Designing a nanobody against photosystem reaction center subunit H

The target is photosystem reaction center subunit H from a Halobacteriales archaeon.

Target sequence: MTDILAQNLIEKGVMRNDGKEMGTLENITVDLQTGKLESIVVRPKEDIVQSDFEGYDKNSEGNFLVPVGLVESVTDNIMVKDIKELMS

Starting nanobody, numbered sequentially along the chain: QVQLQESGGGLVQAGGSLRLSCAASGSIASPFVMGWYRQAPGKLRELVAAIFRSGYLKYADSVKGRFTISRDNAKNTVYLQMNSLKAEDTAVYYCNALDPSGLRPLDYWGQGTQVTVSS

All structures and binding outcomes here are computer predictions, not measurements.

If p.Gly102Ala is engineered into this binder, the target is predicted to find it an essentially unchanged partner. This CDR3 residue hydrogen bonds to target Gly69 backbone to backbone, which alanine does just as glycine did. There appears to be room for a methyl group, but no reward for it. The starting design remains the parent, the best design so far.

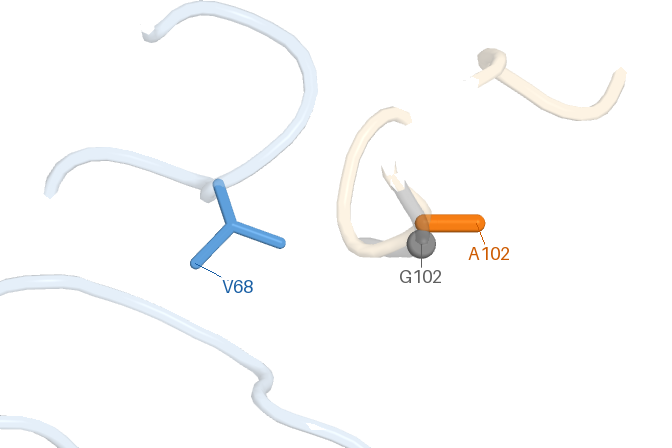
The edit p.Gly102Ala near target Val68, with the old side chain in gray, the new one in orange and target residues in blue. Only one of the repeated predictions is pictured each time, with dashes for its possible hydrogen bonds; the discussion ignores those that don't recur across predictions.

Compared with the parent, p.Lys58Ser + p.Leu103Pro produces about equivalent predicted binding. In CDR2, serine gives up the lysine's hydrogen bonds to the backbone of target Lys84 and Met87. In CDR3, proline trades the leucine's contact with target Val68 for a brush against Gly69. Framework Tyr37 gains a hydrogen bond to the backbone of target Met87, which may offset the losses. Neither edit is kept.

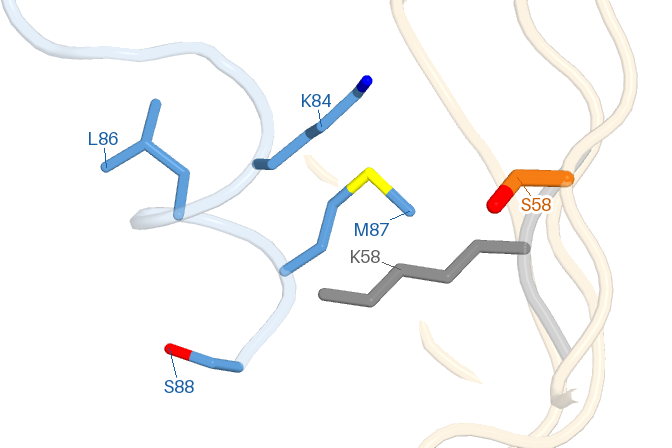
The edit p.Lys58Ser, with target Lys84, Leu86, Met87 and Ser88.

Flag on p.Ala50Ile + p.Gly102His: possible affinity loss, by the prediction. The parent's Ala50, in CDR2, sits against target Met87, and its Gly102 bonds to the target backbone. Both edits add bulk at close quarters, so crowding is plausible, but the variant cannot be placed reliably and either could be responsible. The parent stays.

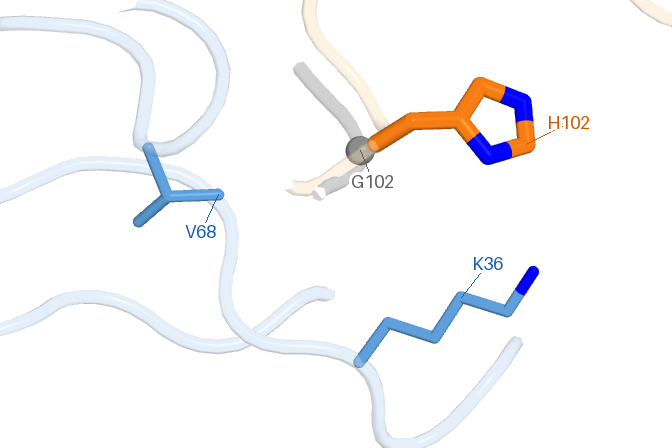
The edit p.Gly102His, with target Lys36 and Val68.

With p.Phe52His + p.Ser101Arg engineered in, the target is expected to find the binder a looser partner. CDR2's Phe52 offers target Ile83 a greasy ring, which histidine makes smaller and more polar. CDR3's Ser101 only grazes the target, around Glu38 and Pro67. The variant's position is too uncertain to tell which edit hurts, and both are dropped.

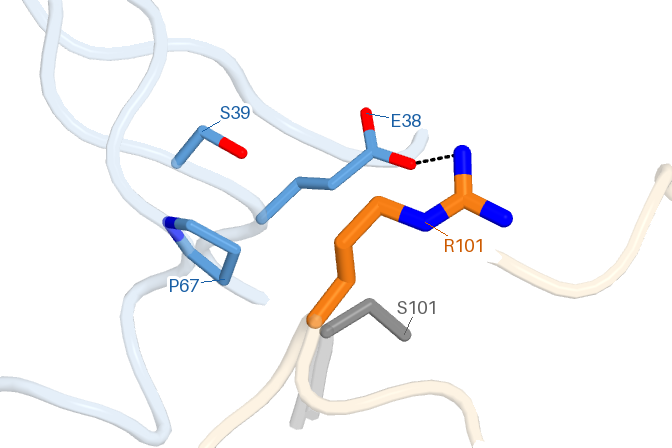
The edit p.Ser101Arg, with target Glu38, Ser39 and Pro67.

Set against the parent, p.Phe32Gly gives roughly the same predicted binding. That is surprising, because this CDR1 ring covers target Pro67, Leu70, Ile83 and Leu86, and glycine holds none of them. New contacts from binder Val33 to target Leu86, and from binder Phe52 and Tyr56 to target Lys84, may compensate. Phe32 stays, though a well-connected residue need not be indispensable.

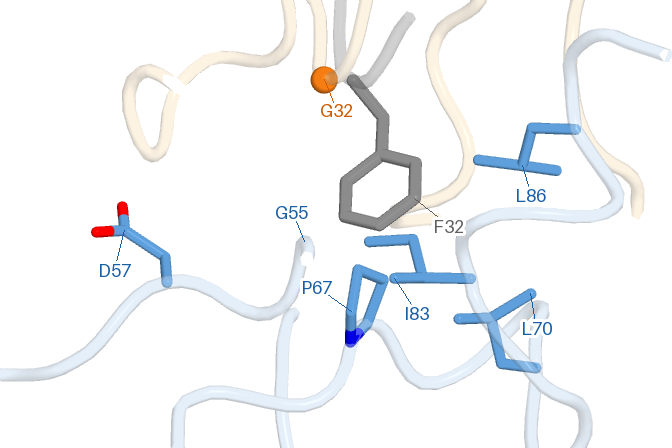
The edit p.Phe32Gly, with target Gly55, Asp57, Pro67, Leu70, Ile83 and Leu86.

Flag on p.Pro105Leu: predicted affinity possibly unchanged. The CDR3 proline rests on target Gly69, whereas leucine reaches Leu70, Lys81 and Leu86. Meanwhile binder Pro100 loses its backbone hydrogen bond to target Gly69 and its contact with Leu70. It looks like an even trade, and the parent stands.

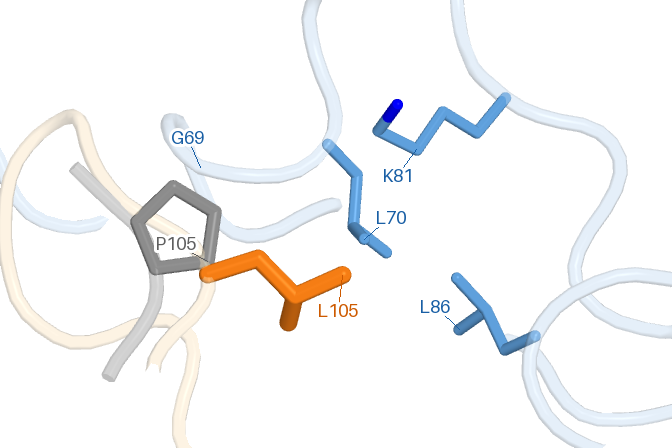
The edit p.Pro105Leu, with target Gly69, Leu70, Lys81 and Leu86.

If p.Val33Tyr + p.Ser54Asp goes into the binder, the target is predicted to find it a looser partner. CDR1's Val33 touches target Met87, and CDR2's Ser54 hydrogen bonds to the backbone of target Gly55. Tyrosine may be too large, or aspartate unwelcome near the target's acidic Glu54 and Asp57. No dependable model of the complex settles the question, and neither edit is kept.

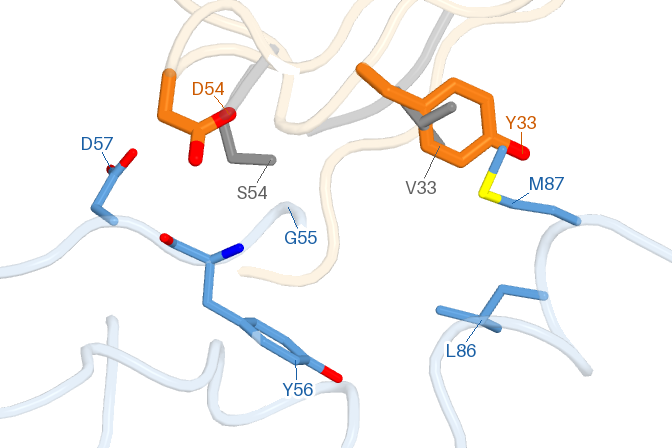
The edits p.Val33Tyr + p.Ser54Asp, with target Gly55, Tyr56, Asp57, Leu86 and Met87.

Relative to the parent, p.Tyr56Lys + p.Leu98Phe produces looser predicted binding. The binder's Tyr56, in CDR2, lies across target Glu54, Gly55 and Ile83, while CDR3's Leu98 meets target Leu86. Lysine removes a broad, flat surface and phenylalanine demands more room, but with the variant's placement uncertain, these remain guesses. The parent stays.

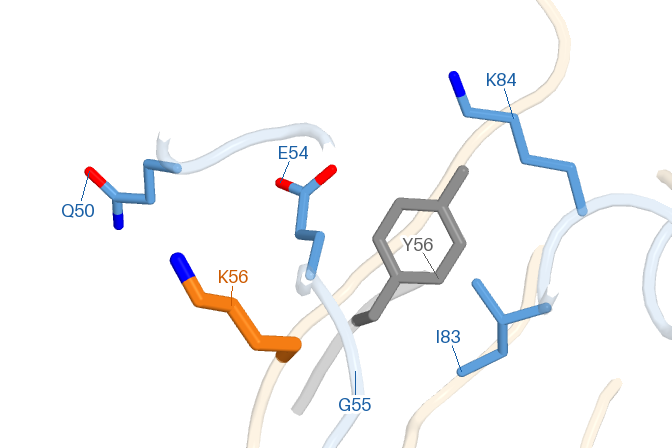
The edit p.Tyr56Lys, with target Gln50, Glu54, Gly55, Ile83 and Lys84.

Flag on p.Tyr56Trp: possibly no change in computed affinity. Tryptophan preserves the tyrosine's contacts, reaches target Lys84 and adds a hydrogen bond to target Glu54. Either aromatic ring seems to serve, and the extra contacts bring no clear benefit. Tyrosine is retained.

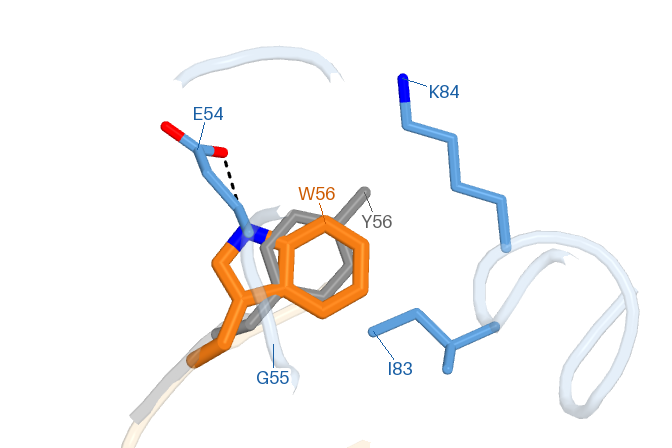
The edit p.Tyr56Trp, with target Glu54, Gly55, Ile83 and Lys84.

Engineer in p.Ala29Ser + p.Val33Ala + p.Pro100Leu, and the target is predicted to find a tighter partner. CDR1 position 29 has no lasting contact either way, and Ala33 still touches target Met87, which binder Phe52 now reaches too. In CDR3, Leu100 keeps the proline's hydrophobic contacts with target Pro67 and Leu70, although the loop's backbone hydrogen bonds to Gly69 drop out. The nonpolar surfaces may fit more comfortably, but no single edit can be credited. All three pass into the new parent.

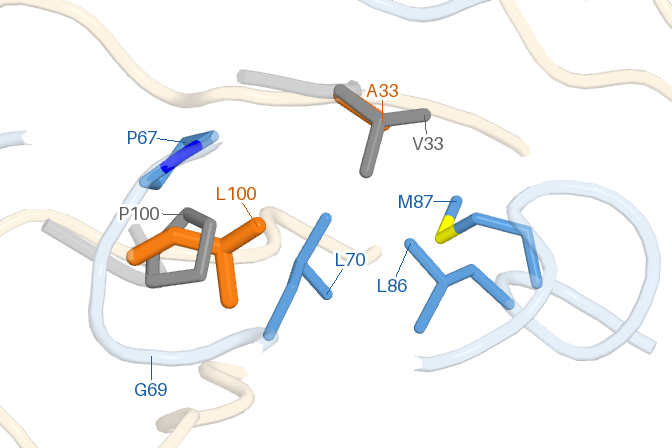
The edits p.Val33Ala + p.Pro100Leu, with target Pro67, Gly69, Leu70, Leu86 and Met87.

Compared with this parent, p.Gly35Tyr + p.Tyr56Arg produces much looser predicted binding. CDR1's Gly35 lies just within reach of target Met87, where a tyrosine may not fit, and arginine removes the binder's ring from target Glu54, Gly55 and Ile83. The variant finds no trustworthy placement, so the causes cannot be separated. Both edits are discarded.

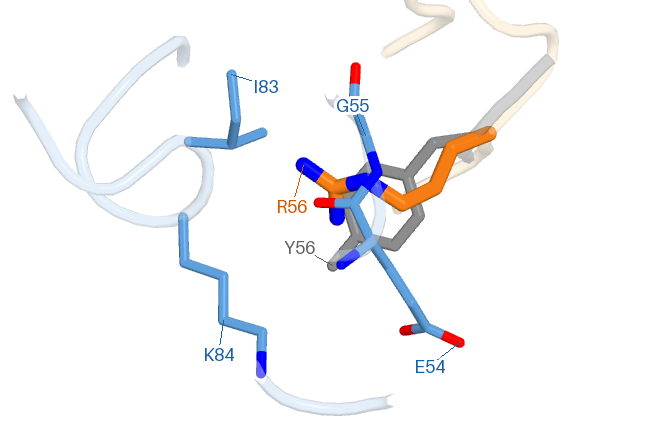
The edit p.Tyr56Arg, laid onto the parent's pose, with target Glu54, Gly55, Ile83 and Lys84.

Flag on p.Leu103Pro + p.Asp107His: possible gain in predicted affinity. In CDR3, Pro103 only skims the target around Val68, much as leucine did. His107, however, hydrogen bonds to the backbone of target Leu86, where aspartate had no lasting contact, and binder Pro105 now meets target Lys81 and Leu86. Histidine can donate a hydrogen bond that charged aspartate cannot, making it the likelier contributor, though it is not tested alone. Both edits are carried forward.

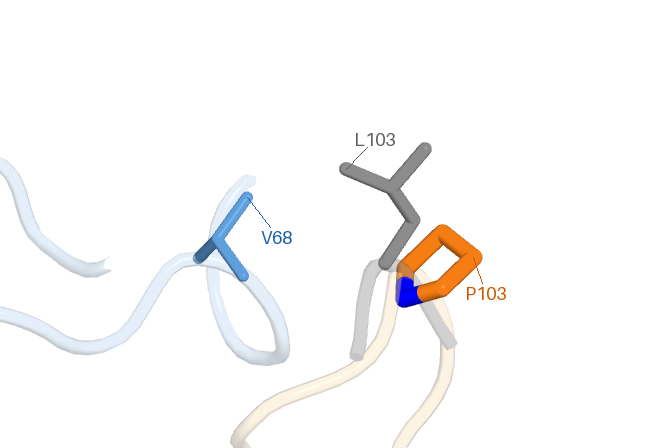
The edit p.Leu103Pro, with target Val68.

If p.Lys58Glu is added to the binder, the target is expected to find it a tighter partner. Lys58 no longer holds the target in this parent, and neither does glutamate. The only new contact is between binder Tyr37 and target Met87. Reversing the charge may act indirectly, but the contacts do not really explain the gain. Glu58 joins the parent.

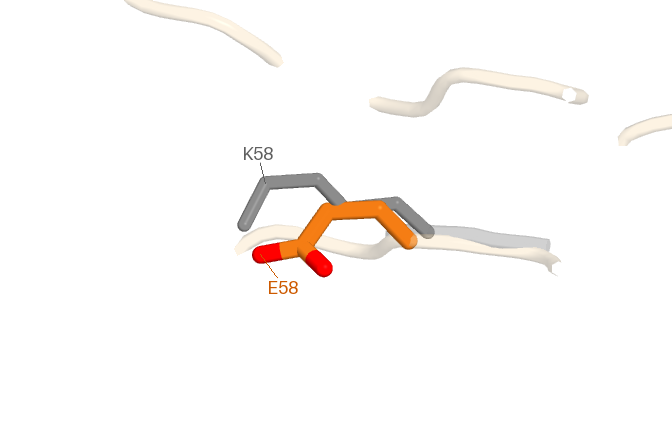
The edit p.Lys58Glu, with no target residue close enough to be drawn.

Against the updated parent, p.Tyr56Ile + p.Gly102Thr gives looser predicted binding. Isoleucine still touches target Glu54 and Gly55 but cannot make the hydrogen bond to Glu54 that the binder's tyrosine has by now formed. Thr102 keeps the backbone bond to target Gly69, present again in this parent, while binder Pro105 loses touch with that glycine. Either loss could matter, and neither edit is kept.

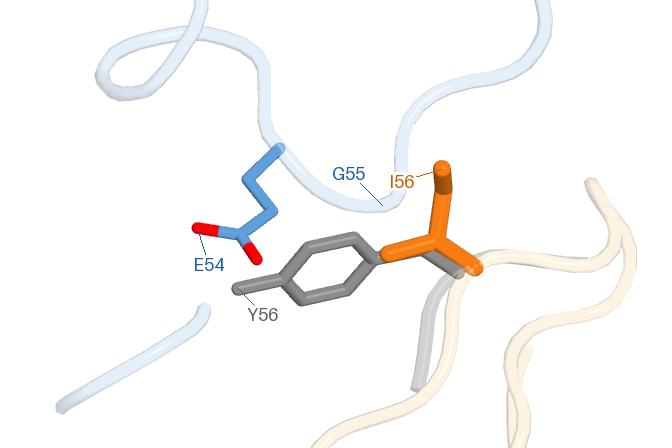
The edit p.Tyr56Ile, with target Glu54 and Gly55.

Flag on p.Leu100Phe: possible affinity loss in the model. Phenylalanine covers target Pro67, Gly69 and Leu70, as the parent's leucine does, and extends to Leu86. Yet the backbone hydrogen bonds from binder positions 100 and 102 to target Gly69 disappear, as does binder Pro105's contact with target Lys81. The larger ring probably nudges CDR3 out of place, so leucine stays.

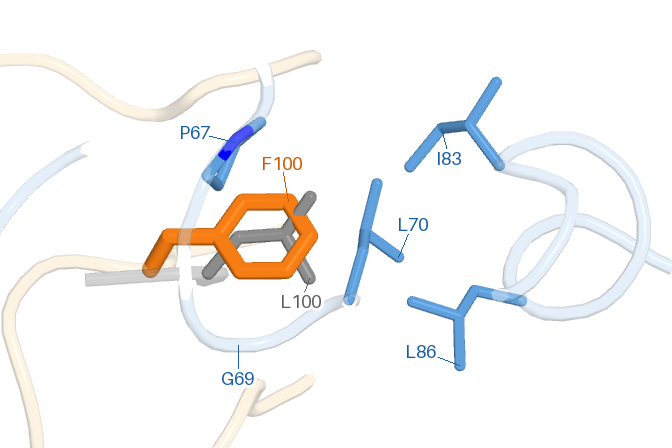
The edit p.Leu100Phe, with target Pro67, Gly69, Leu70, Ile83 and Leu86.

With p.Ser101Val + p.Gly102Lys + p.His107Val built in, the target is predicted to find a far looser partner. Val101 grazes target Val68 just as serine did, but Lys102 loses the backbone bond to target Gly69, and Val107 cannot replace the histidine's bond to target Leu86. CDR3 thus appears to be loosened at separate anchor points, though each edit's share is unknown. The parent stands.

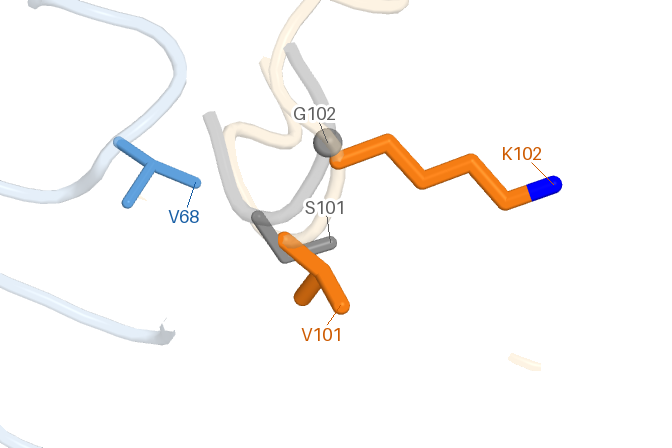
The edits p.Ser101Val + p.Gly102Lys, with target Val68.

Compared with the parent, p.Phe32Lys + p.Phe52Asn + p.Leu100Ile produces much looser predicted binding. The binder's Phe32 covers target Pro67 and Ile83, its Phe52 covers Gly55, Ile83 and Met87, and its Leu100 sits over Pro67, Gly69 and Leu70. Putting charged and polar groups on this greasy surface is plausibly costly, and isoleucine's branching may disturb CDR3. The variant cannot be positioned with confidence, and none of the edits is kept.

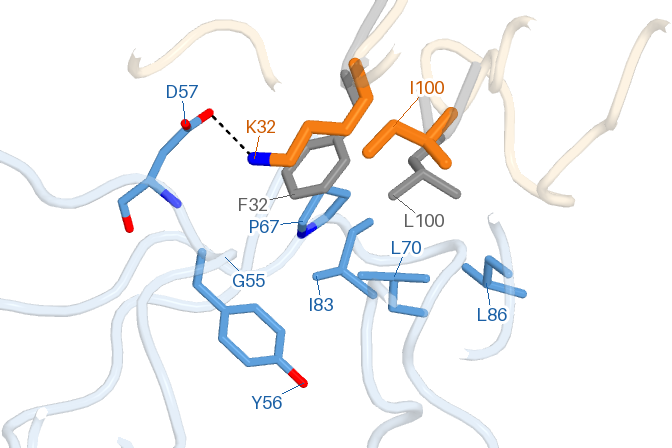
The edits p.Phe32Lys + p.Leu100Ile, with target Gly55, Tyr56, Asp57, Pro67, Leu70, Ile83 and Leu86.

The best design overall carries p.Ala29Ser + p.Val33Ala + p.Lys58Glu + p.Pro100Leu + p.Leu103Pro + p.Asp107His. It is predicted to bind far better than the starting nanobody, with a confidently modelled interface.

Final sequence: QVQLQESGGGLVQAGGSLRLSCAASGSISSPFAMGWYRQAPGKLRELVAAIFRSGYLEYADSVKGRFTISRDNAKNTVYLQMNSLKAEDTAVYYCNALDLSGPRPLHYWGQGTQVTVSS

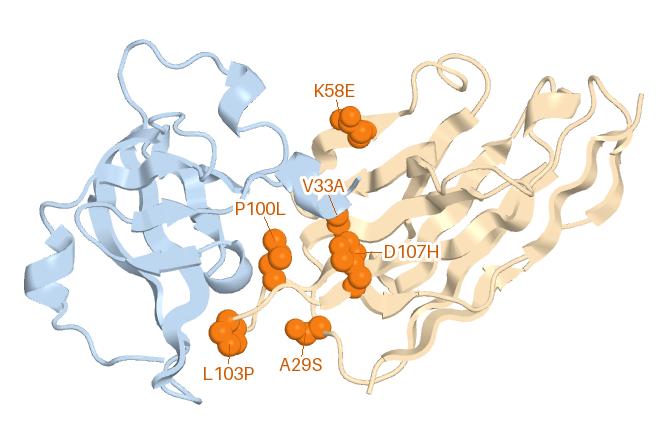
The whole final complex, with the target in pale blue, the binder in pale orange and side chains that differ from the start as orange spheres.

The predictions favor a binder that covers the target's hydrophobic Pro67, Leu70, Ile83, Leu86 and Met87 with well-sized nonpolar side chains. On the binder, that means Phe52, leucine rather than phenylalanine at 100, Pro105, and small residues at 33, 35 and 50. Phe32 shares this surface but can be removed at little predicted cost.

Around that patch, they favor hydrogen bonds to the target's backbone: to Gly69 from the main chain of binder Leu100 and a small residue at 102, to Leu86 from His107, to Met87 from Tyr37, and to Gly55 from Ser54. At the target's acidic edge, an aromatic hydrogen bond donor at binder position 56 suits Glu54, and the untested Arg53 forms a salt bridge with Asp57. Glutamate is preferred to lysine at binder position 58, despite making no direct contact.

The predictions argue against added bulk beside target Met87, large side chains at binder position 102, nonaromatic residues at 56, and polar replacements for Phe52. Those warnings come from combined edits, so they are less certain than the lesson of position 100, where extra hydrophobic contact does not appear to repay the loss of backbone hydrogen bonds.